Fitting a nanobody to a Vibrio response regulator

A tyrosine at the start of a short, aromatic-rich strand is the landmark of this site on a response regulator transcription factor from Vibrio. The binder is a nanobody, a single antibody domain with three variable loops, CDR1 to CDR3, on a supporting framework.

The target sequence: MKCLVVDDHPIVGAAVKSTIGQLPYISAVDSEPSAEKALQLATSQHYDLLVLDVDLGDSNGFDFLTRIRARGYRGKVLFLSADKNAIHADTAMKLNANGFVYKSESLETLGGAIESILQGYSYFKFPHKDQQRQLGKPLSTREKMVLDYLIQGKGNADIAEVLSLSAKTVSTYKARILKKYNANNIVELITMLK

The starting nanobody: QVQLVESGGGLVQAGGSLRLSCAASGRTFSELTIAWFRQAPGKEREFVAAVDEDGALVYADSVKGRFTISRDNAKNTVFLQMNSLKPEDTAVYYCAAGERPKRWYLSEEYFYWGQGTQVTVSS

Structure prediction before any mutation:
């Protein structure tokens, strides 16, 4: 099995590569801190597993996954996160990744997660159960539409025009979204999703 | 010693939903990994999902996106929400508990087992 590690911190990428390389069924591990170079590698070579940092500096691992799948990648995907952020874990699951773990996890935990993924299982680390309850309320269809445009950086007037709503109605949906994500403002919300 | 009791099984139409519960008693529930296994007639027992003491979740790929496992430590209970049920989900579902299993999908890692609850999905 061949693995590509994508983390914009070379020391972290090297440590992850060393850990993965010790697993008995891993024959090769490449580490690439540049998202653009990693995209070229994953397009030109065969990989069975991608290990993606959520935060890739000027981009993110979720975007990288979308881009590499558009180029035909169908292998396994494990996300690593420095933050214990349930929205990142939920996003990884909704993108049909095979796993999500924190960088703070032990080497044994990382190895066990990868072993499970390679055996046809999915491993997801979520924050404590009480934190999951804080994120448990689903968004309505209209709330999802508004959120999608907020993530794109659109203001209330633009969202109102696109969705044929009043600016007041858009503001009401924004308040509901913030409450359901337990975020204090849009900047905080977008940072949680970034 | 840990005792596990499953409930919530039954007959349901394809595309329907069921919620299974696994109530635990005895040892401190919060220190255990709790898993669901299932066994269809004439087949080997297979792993479905697990949740550990720290909130990590593991799913068989065949149920990912349709089934959701959760735990409530205050109630000493683990739930399996099963949506979009298919006839191939028909089985006896067993709750199992283990202490920090290394390979969560292996039944030999789990030392406490419930008696099972029948789930039948009609076409």
């Amino acid at each position: 099995m061949k693995c590509l590690v994508v983390d914009d911190h070379p020391i972290v990428g090297a440590a992850v590569k060393s850990t993965i390389g010790q697993l008995p069924y891993i024959s090769a591990v490449d580490s690439e801190p540049s998202a653009e170079k990693a995209l070229q590698l994953a397009t030109s070579q065969h990989y069975d597993l991608l290990v993606l940092d959520v935060d890739l500096g000027d981009s993110n691992g979720f975007d990288f996954l979308t881009r590499i799948r558009a180029r035909g990648y169908r292998g396994k995907v494990l996300f690593l996160s420095a933050d214990k952020n349930a929205i990142h874990a939920d996003t990884a699951m909704k993108l049909n990744a095979n796993g999500f773990v924190y960088k703070s996890e032990s080497l044994e935990t990382l190895g066990g997660a990868i072993e499970s993924i390679l055996q046809g299982y999915s491993y997801f680390k979520f924050p404590h159960k009480d934190q999951q309850r804080q994120l448990g309320k689903p968004l309505s269809t209209r709330e999802k539409m508004v959120l999608d445009y907020l993530i794109q950086g659109k203001g209330n007037a633009d969202i109102a025009e696109v969705l044929s709503l009043s600016a007041k109605t858009v503001s009401t949906y924004k308040a509901r979204i913030l409450k359901k994500y337990n975020a204090n403002n849009i900047v905080e919300l977008i940072t949680m999703l970034k | 010693q840990v005792q596990l009791v499953e409930s919530g099984g039954g007959l349901v139409q394809a595309g329907g939903s069921l919620r299974l519960s696994c109530a635990a008693s005895g040892r401190t529930f919060s220190e255990l990994t709790i898993a669901w296994f299932r066994q269809a007639p004439g087949k080997e027992r297979e792993f479905v999902a697990a949740v550990d003491e720290d909130g990590a979740l593991v799913y068989a790929d065949s149920v990912k996106g349709r089934f959701t496992i959760s735990r409530d430590n205050a109630k000493n209970t683990v739930f399996l929400q099963m949506n979009s049920l298919k006839p191939e989900d028909t089985a006896v579902y067993y709750c199992a508990a283990g202490e920090r299993p290394k390979r969560w999908y292996l039944s030999e890692e789990y030392f406490y087992w419930g008696q099972g609850t029948q789930v039948t999905v009609s076409s």

Numbering runs sequentially along each chain, without an antibody scheme. The landmark is the target's Tyr121, whose strand continues to Phe126 and lies near a helix bearing Glu115, Ser116 and Gln119. The nanobody's CDR2 runs alongside the strand, with backbone hydrogen bonds to the target's Ser122 and Phe124. Framework residues and CDR3 gather around Tyr121.

Every structure and outcome here comes from comparing computed models, and none is measured. Each variant makes one edit to the parent, the best design so far, and is judged against it.

1. Ala56→Gly removes a methyl group in CDR2 that rests against the target's Tyr123 and Lys125. The edit is predicted to leave binding about as it is. Glycine only grazes the target's Tyr123, Phe124 and Lys125, while the binder's neighboring Gly55 gains a backbone hydrogen bond to the target's Phe126. The lost packing and the new bond may offset each other. The parent keeps Ala56.

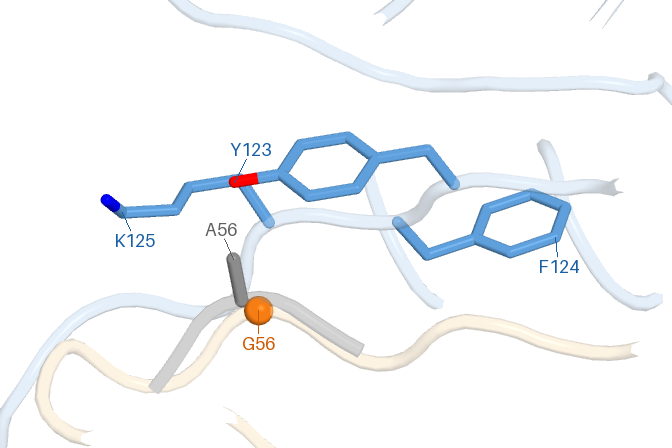
Ala56→Gly beside the target's Tyr123, Phe124 and Lys125, with the old side chain in gray, the new one in orange and target residues in blue. Throughout, dashed lines are the polar contacts of just the one model drawn; some don't hold up in repeat predictions, and the text doesn't count them.

2. Gly55→Asn adds a side chain at a CDR2 position that only brushes the target's Phe124 and Phe126. In the models, this variant seems to bind more strongly than the parent. Asn55 forms a backbone hydrogen bond with the target's Phe126 and leans against Phe126 and His128, though the binder's Asp61 loses contact with Tyr121. Extending the strand pairing while adding some side-chain contact plausibly explains the gain. This variant becomes the parent.

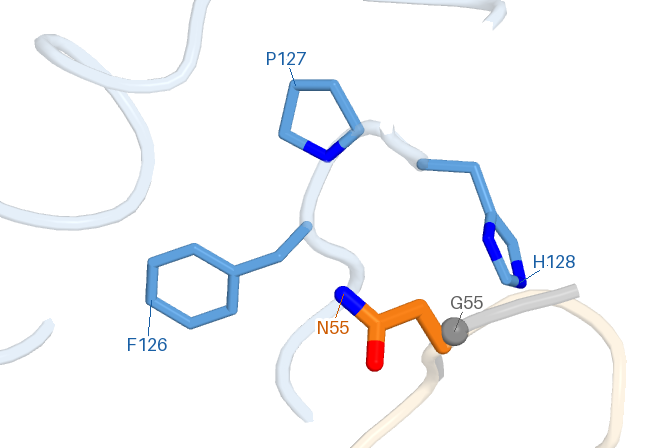
Gly55→Asn near the target's Phe126, Pro127 and His128.

3. Tyr105→Gln swaps a CDR3 ring, which lies against the target's Ser116, Gln119 and Tyr121, for a flexible amide. Against the target, the variant shows a large loss in predicted affinity. Glutamine retains only the Tyr121 contact. The binder also loses the hydrogen bond from its Lys64 to Ser122 and the salt bridge from its Arg103 to Glu115. The broad ring probably bridges the target's helix and strand in a way that a slim side chain cannot. Tyr105 stays.

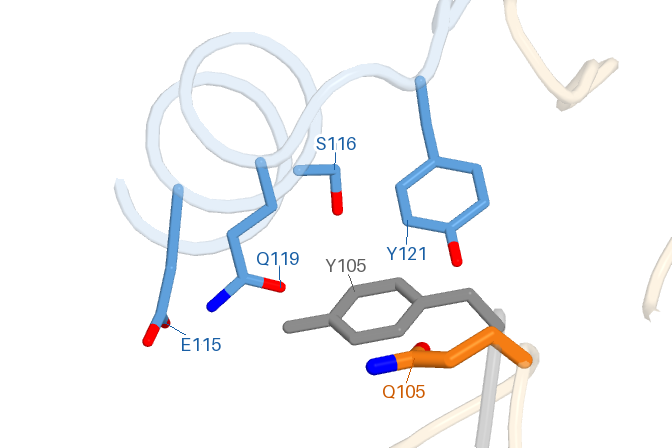
Tyr105→Gln with the target's Glu115, Ser116, Gln119 and Tyr121.

4. Ala56→Trp puts the largest side chain at a CDR2 position where, in the current parent, alanine touches the target's Tyr123. The edit is expected to weaken binding greatly. Tryptophan reaches the target's Val101, Glu105, Thr109, Tyr123, Phe124 and Lys125, but the binder's Trp104 loses its contact with Tyr123. Touching more of the target need not mean fitting it better, and the bulky ring likely crowds the paired strands. The edit is dropped.

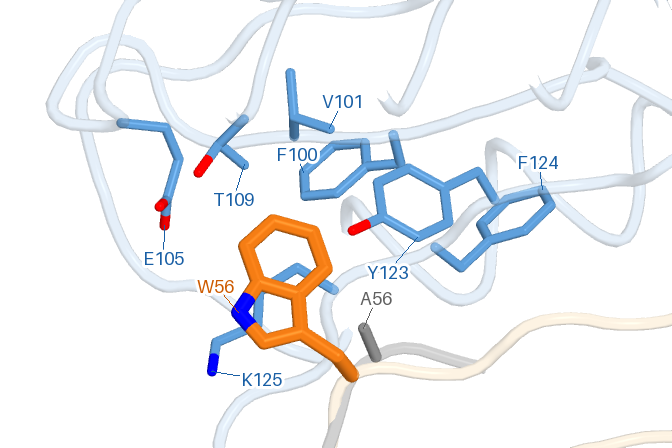
Ala56→Trp among the target's Phe100, Val101, Glu105, Thr109, Tyr123, Phe124 and Lys125.

5. Tyr59→Phe removes the hydroxyl from a CDR2 residue whose backbone hydrogen-bonds to the target's Ser122. The computed binding call is a gain. Phenylalanine makes the same backbone bond and nothing new, so the contacts do not explain the result. One possibility is that a plain ring suits these surroundings better than one with a polar tip. Phe59 joins Asn55 in the parent.

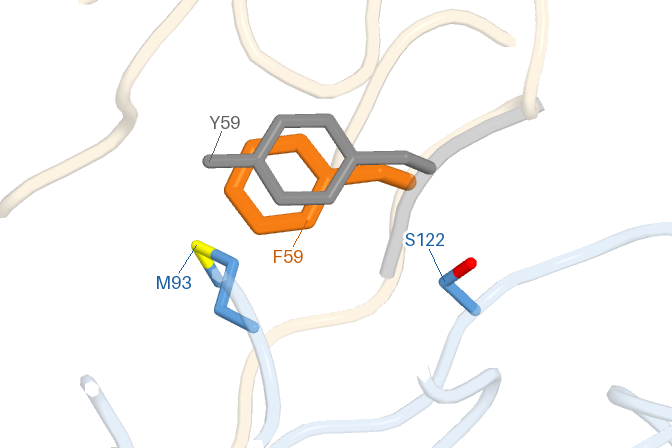
Tyr59→Phe near the target's Met93 and Ser122.

6. Val58→Leu lengthens a hydrophobic CDR2 side chain that sits against the target's Tyr123. The prediction marks this variant as affinity-enhancing. Leucine touches both Tyr121 and Tyr123, and the binder's Asp61 regains its contact with Tyr121, although Asn55 no longer rests its side chain on Phe126. Alternate residues of a strand point the same way, so the two tyrosines offer a shared surface that leucine appears long enough to span. The parent now carries Asn55, Leu58 and Phe59.

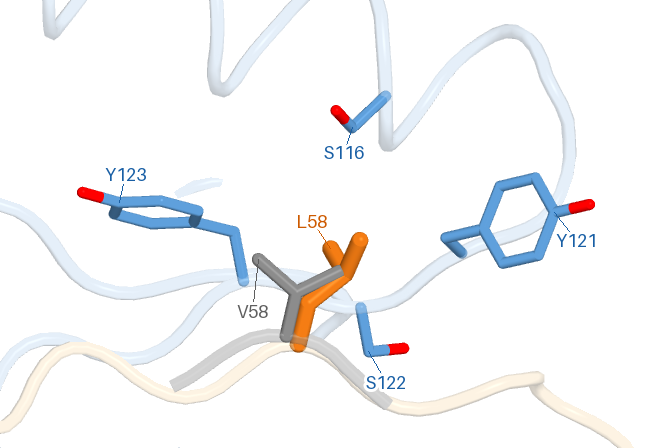
Val58→Leu with the target's Ser116, Tyr121, Ser122 and Tyr123.

7. Tyr105→Asn places a short amide in CDR3 where the ring meets the target's Ser116, Gln119 and Tyr121. The edit is predicted to weaken binding sharply. Asparagine touches Tyr121 and hydrogen-bonds to it, but gives up the helix residues Ser116 and Gln119. As with glutamine, the lost coverage is the likely cost, and a new hydrogen bond does not appear to repay it. The parent is unchanged.

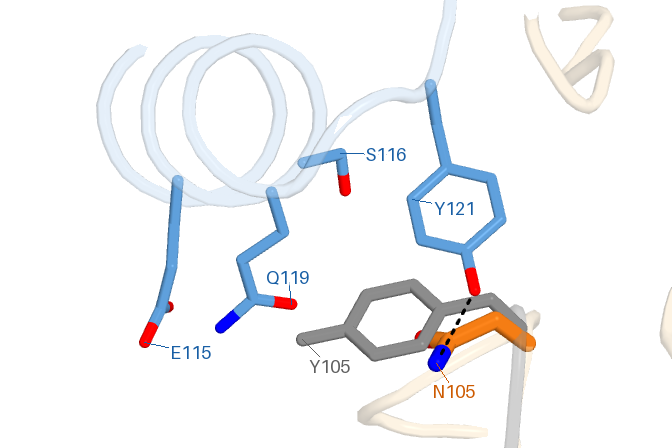
Tyr105→Asn with the target's Glu115, Ser116, Gln119 and Tyr121.

8. Leu58→Asn puts a polar side chain of similar shape in place of the CDR2 leucine lying across the target's Tyr121 and Tyr123. The modelled variant seems to bind far less strongly than the parent. Asparagine merely skims the target's Ser116, Ser122 and Tyr123, and the binder's Asp61 loses both its Tyr121 contact and its hydrogen bond to Ser122. An amide is probably a poor partner for these aromatic rings, and the disturbance seems to spread to the framework. Leu58 is retained.

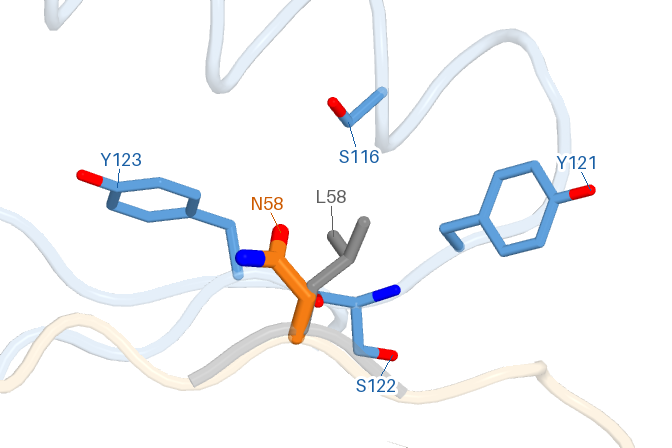
Leu58→Asn with the target's Ser116, Tyr121, Ser122 and Tyr123.

9. Leu57→Ile moves the branch point of a CDR2 residue that touches the target's Phe126 and pairs its backbone with Phe124. The comparison shows essentially no change in predicted affinity. Isoleucine keeps both interactions, and the binder's Phe59 picks up a contact with the target's Met93. The two isomers appear to do the same job here, so the parent keeps Leu57.

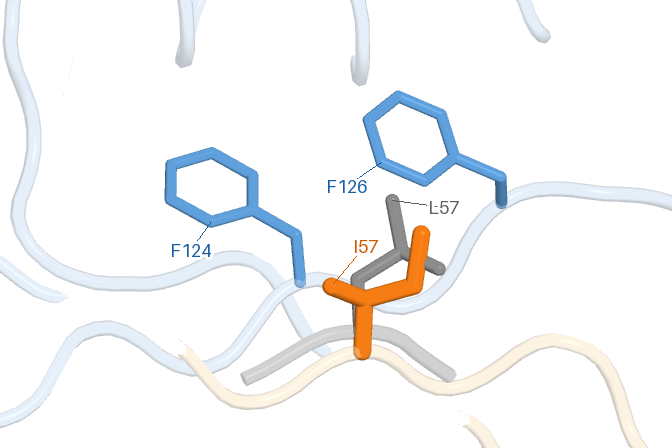
Leu57→Ile beside the target's Phe124 and Phe126.

10. Leu57→Arg brings a long, positively charged side chain to the same CDR2 position, where leucine bonds to the backbone of the target's Phe124 and lies against Phe126. The edit is expected to leave binding much as it is. Arginine preserves both contacts. Its hydrocarbon stem can probably stand in for leucine while its charge stays in water, and the backbone bond needs no particular side chain. The edit is not carried forward.

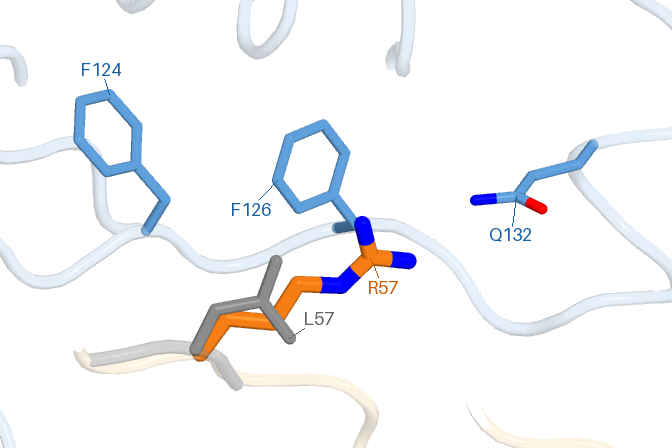
Leu57→Arg near the target's Phe124, Phe126 and Gln132.

11. Arg103→Thr shortens and neutralizes a CDR3 residue that, in this parent, makes only glancing contact with the target's Glu115. The computed call for binding is no real change. Threonine has no consistent contact with the target. Although the arginine forms a salt bridge with Glu115 in an earlier parent, it seems to contribute little here, as is common for charge pairs exposed to water. Arg103 remains.

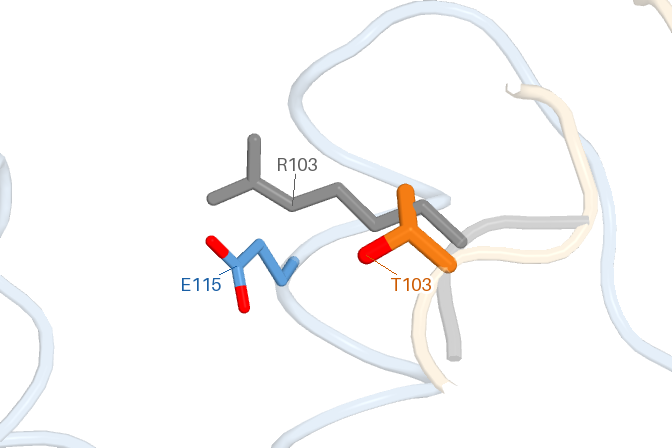
Arg103→Thr near the target's Glu115.

12. Tyr105→Arg replaces the CDR3 ring covering the target's Ser116, Gln119 and Tyr121 with a long side chain ending in a flat, charged group. The prediction classes this variant as affinity-lowering, though less severely than the amide variants. Arginine lies against Tyr121 and hydrogen-bonds to Gln119, but misses Ser116. Keeping a link to the helix may soften the loss without matching tyrosine's fit. The parent stands.

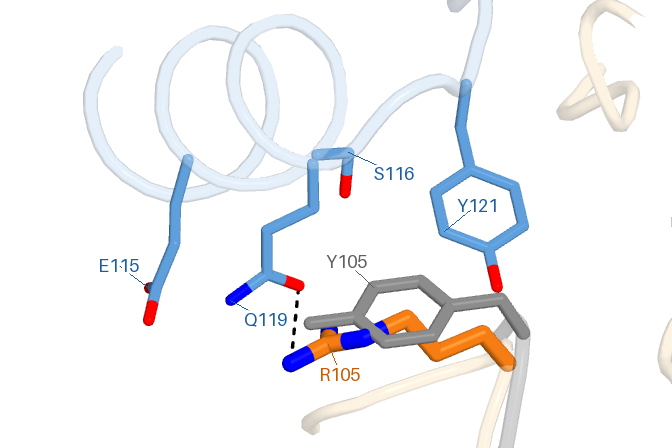
Tyr105→Arg with the target's Glu115, Ser116, Gln119 and Tyr121.

13. Ala56→Ile sets a branched, hydrophobic side chain in CDR2 where alanine meets the target's Tyr123. The edit is predicted to weaken binding. Isoleucine keeps Tyr123 and adds Lys125, so the contacts alone do not account for the loss. With glycine tolerated and tryptophan far worse, the series suggests that there is little spare room here. Ala56 stays.

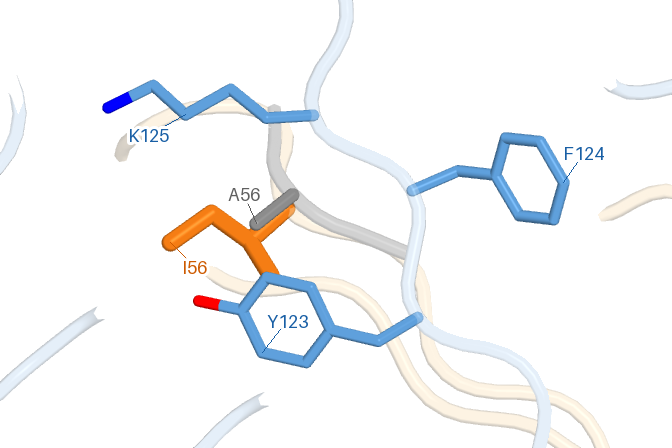
Ala56→Ile beside the target's Tyr123, Phe124 and Lys125.

14. Tyr105→His offers a smaller, more polar ring in place of the CDR3 tyrosine that contacts the target's Ser116, Gln119 and Tyr121. The modelled variant appears to bind less strongly than the parent. Like arginine, histidine touches Tyr121 and hydrogen-bonds to Gln119 but loses Ser116, and it too fares better than the amides. Aromatic character alone seems insufficient without tyrosine's size and reach. The edit is set aside.

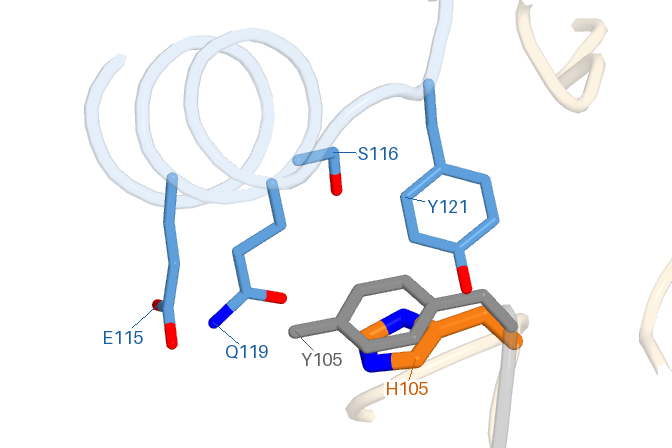
Tyr105→His with the target's Glu115, Ser116, Gln119 and Tyr121.

15. Leu57→Tyr introduces a ring at the CDR2 position that touches the target's Phe126 and bonds to the backbone of Phe124. The variant's predicted affinity is about the same as the parent's. Tyrosine makes the same contacts as leucine, with no evident bonus for placing one ring by another. Since branched, charged and aromatic side chains all serve, the backbone probably does most of the work. Leu57 is kept.

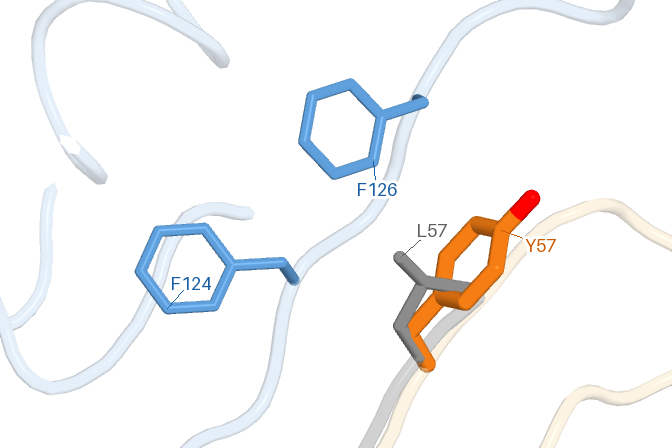
Leu57→Tyr beside the target's Phe124 and Phe126.

16. Leu58→Phe enlarges the CDR2 side chain that spans the target's Tyr121 and Tyr123. The edit is expected to weaken binding. Phenylalanine holds on to Tyr123 but loses Tyr121, and the binder's Lys64 loses its hydrogen bond to Ser122. The binder gains a salt bridge from Asp54 to Lys125, along with contacts from Phe59 to Phe124 and from Trp104 to Ser116. These scattered changes suggest that the rigid ring shifts the interface instead of settling across both tyrosines. The parent keeps Leu58.

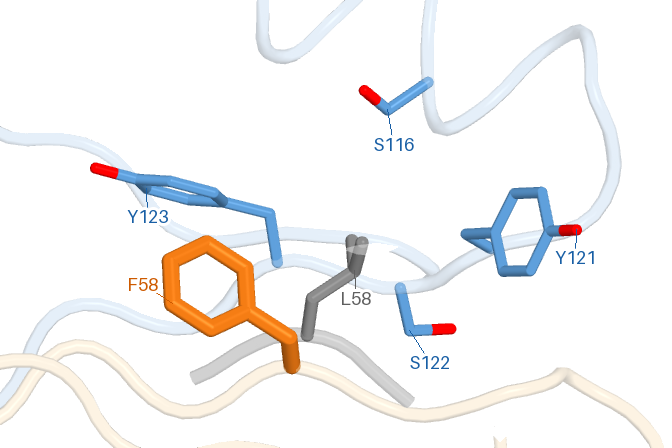
Leu58→Phe with the target's Ser116, Tyr121, Ser122 and Tyr123.

The best design overall is variant 6, which combines Gly55→Asn, Val58→Leu and Tyr59→Phe. It is predicted to bind far better than the starting nanobody, and its interface is modelled with confidence.

The final nanobody: QVQLVESGGGLVQAGGSLRLSCAASGRTFSELTIAWFRQAPGKEREFVAAVDEDNALLFADSVKGRFTISRDNAKNTVFLQMNSLKPEDTAVYYCAAGERPKRWYLSEEYFYWGQGTQVTVSS

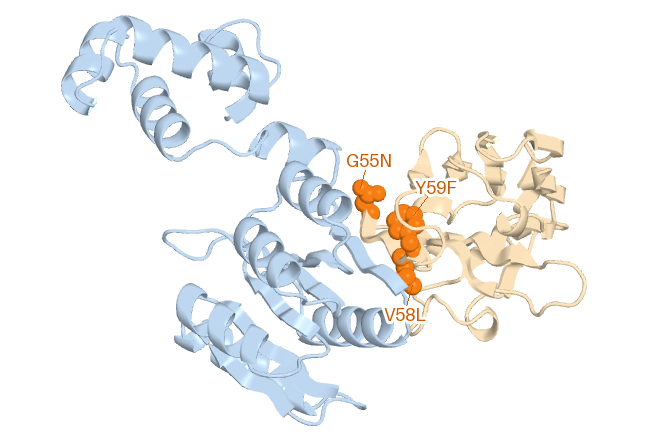
The whole final complex, with the target in pale blue, the binder in pale orange and the side chains that differ from the start as orange spheres.

The predictions favor a binder that pairs with the target's strand and surrounds Tyr121. The pairing runs from the backbones of binder positions 55, 57 and 59 to the target's Phe126, Phe124 and Ser122. Asparagine is preferred to glycine at 55 and phenylalanine to tyrosine at 59, while 57 accepts varied side chains. The framework, which no variant edits, supplies the rest of the setting: the binder's Phe47, Ala60 and Asp61 touch Tyr121, Asp61 also bonds to Lys76 and Ser122, and Lys64 hydrogen-bonds to Asn96, Ser122 and the backbone of Ala97.

The models are most selective at binder positions 56, 58 and 105. They favor a small residue at 56, a leucine at 58 to span the target's Tyr121 and Tyr123, and a tyrosine at 105 to cover Ser116, Gln119 and Tyr121 together. The charge at 103 appears dispensable. They disfavor bulk at 56, an amide or a rigid ring at 58, and trading the broad contact of Tyr105 for a polar side chain, even one that adds a hydrogen bond.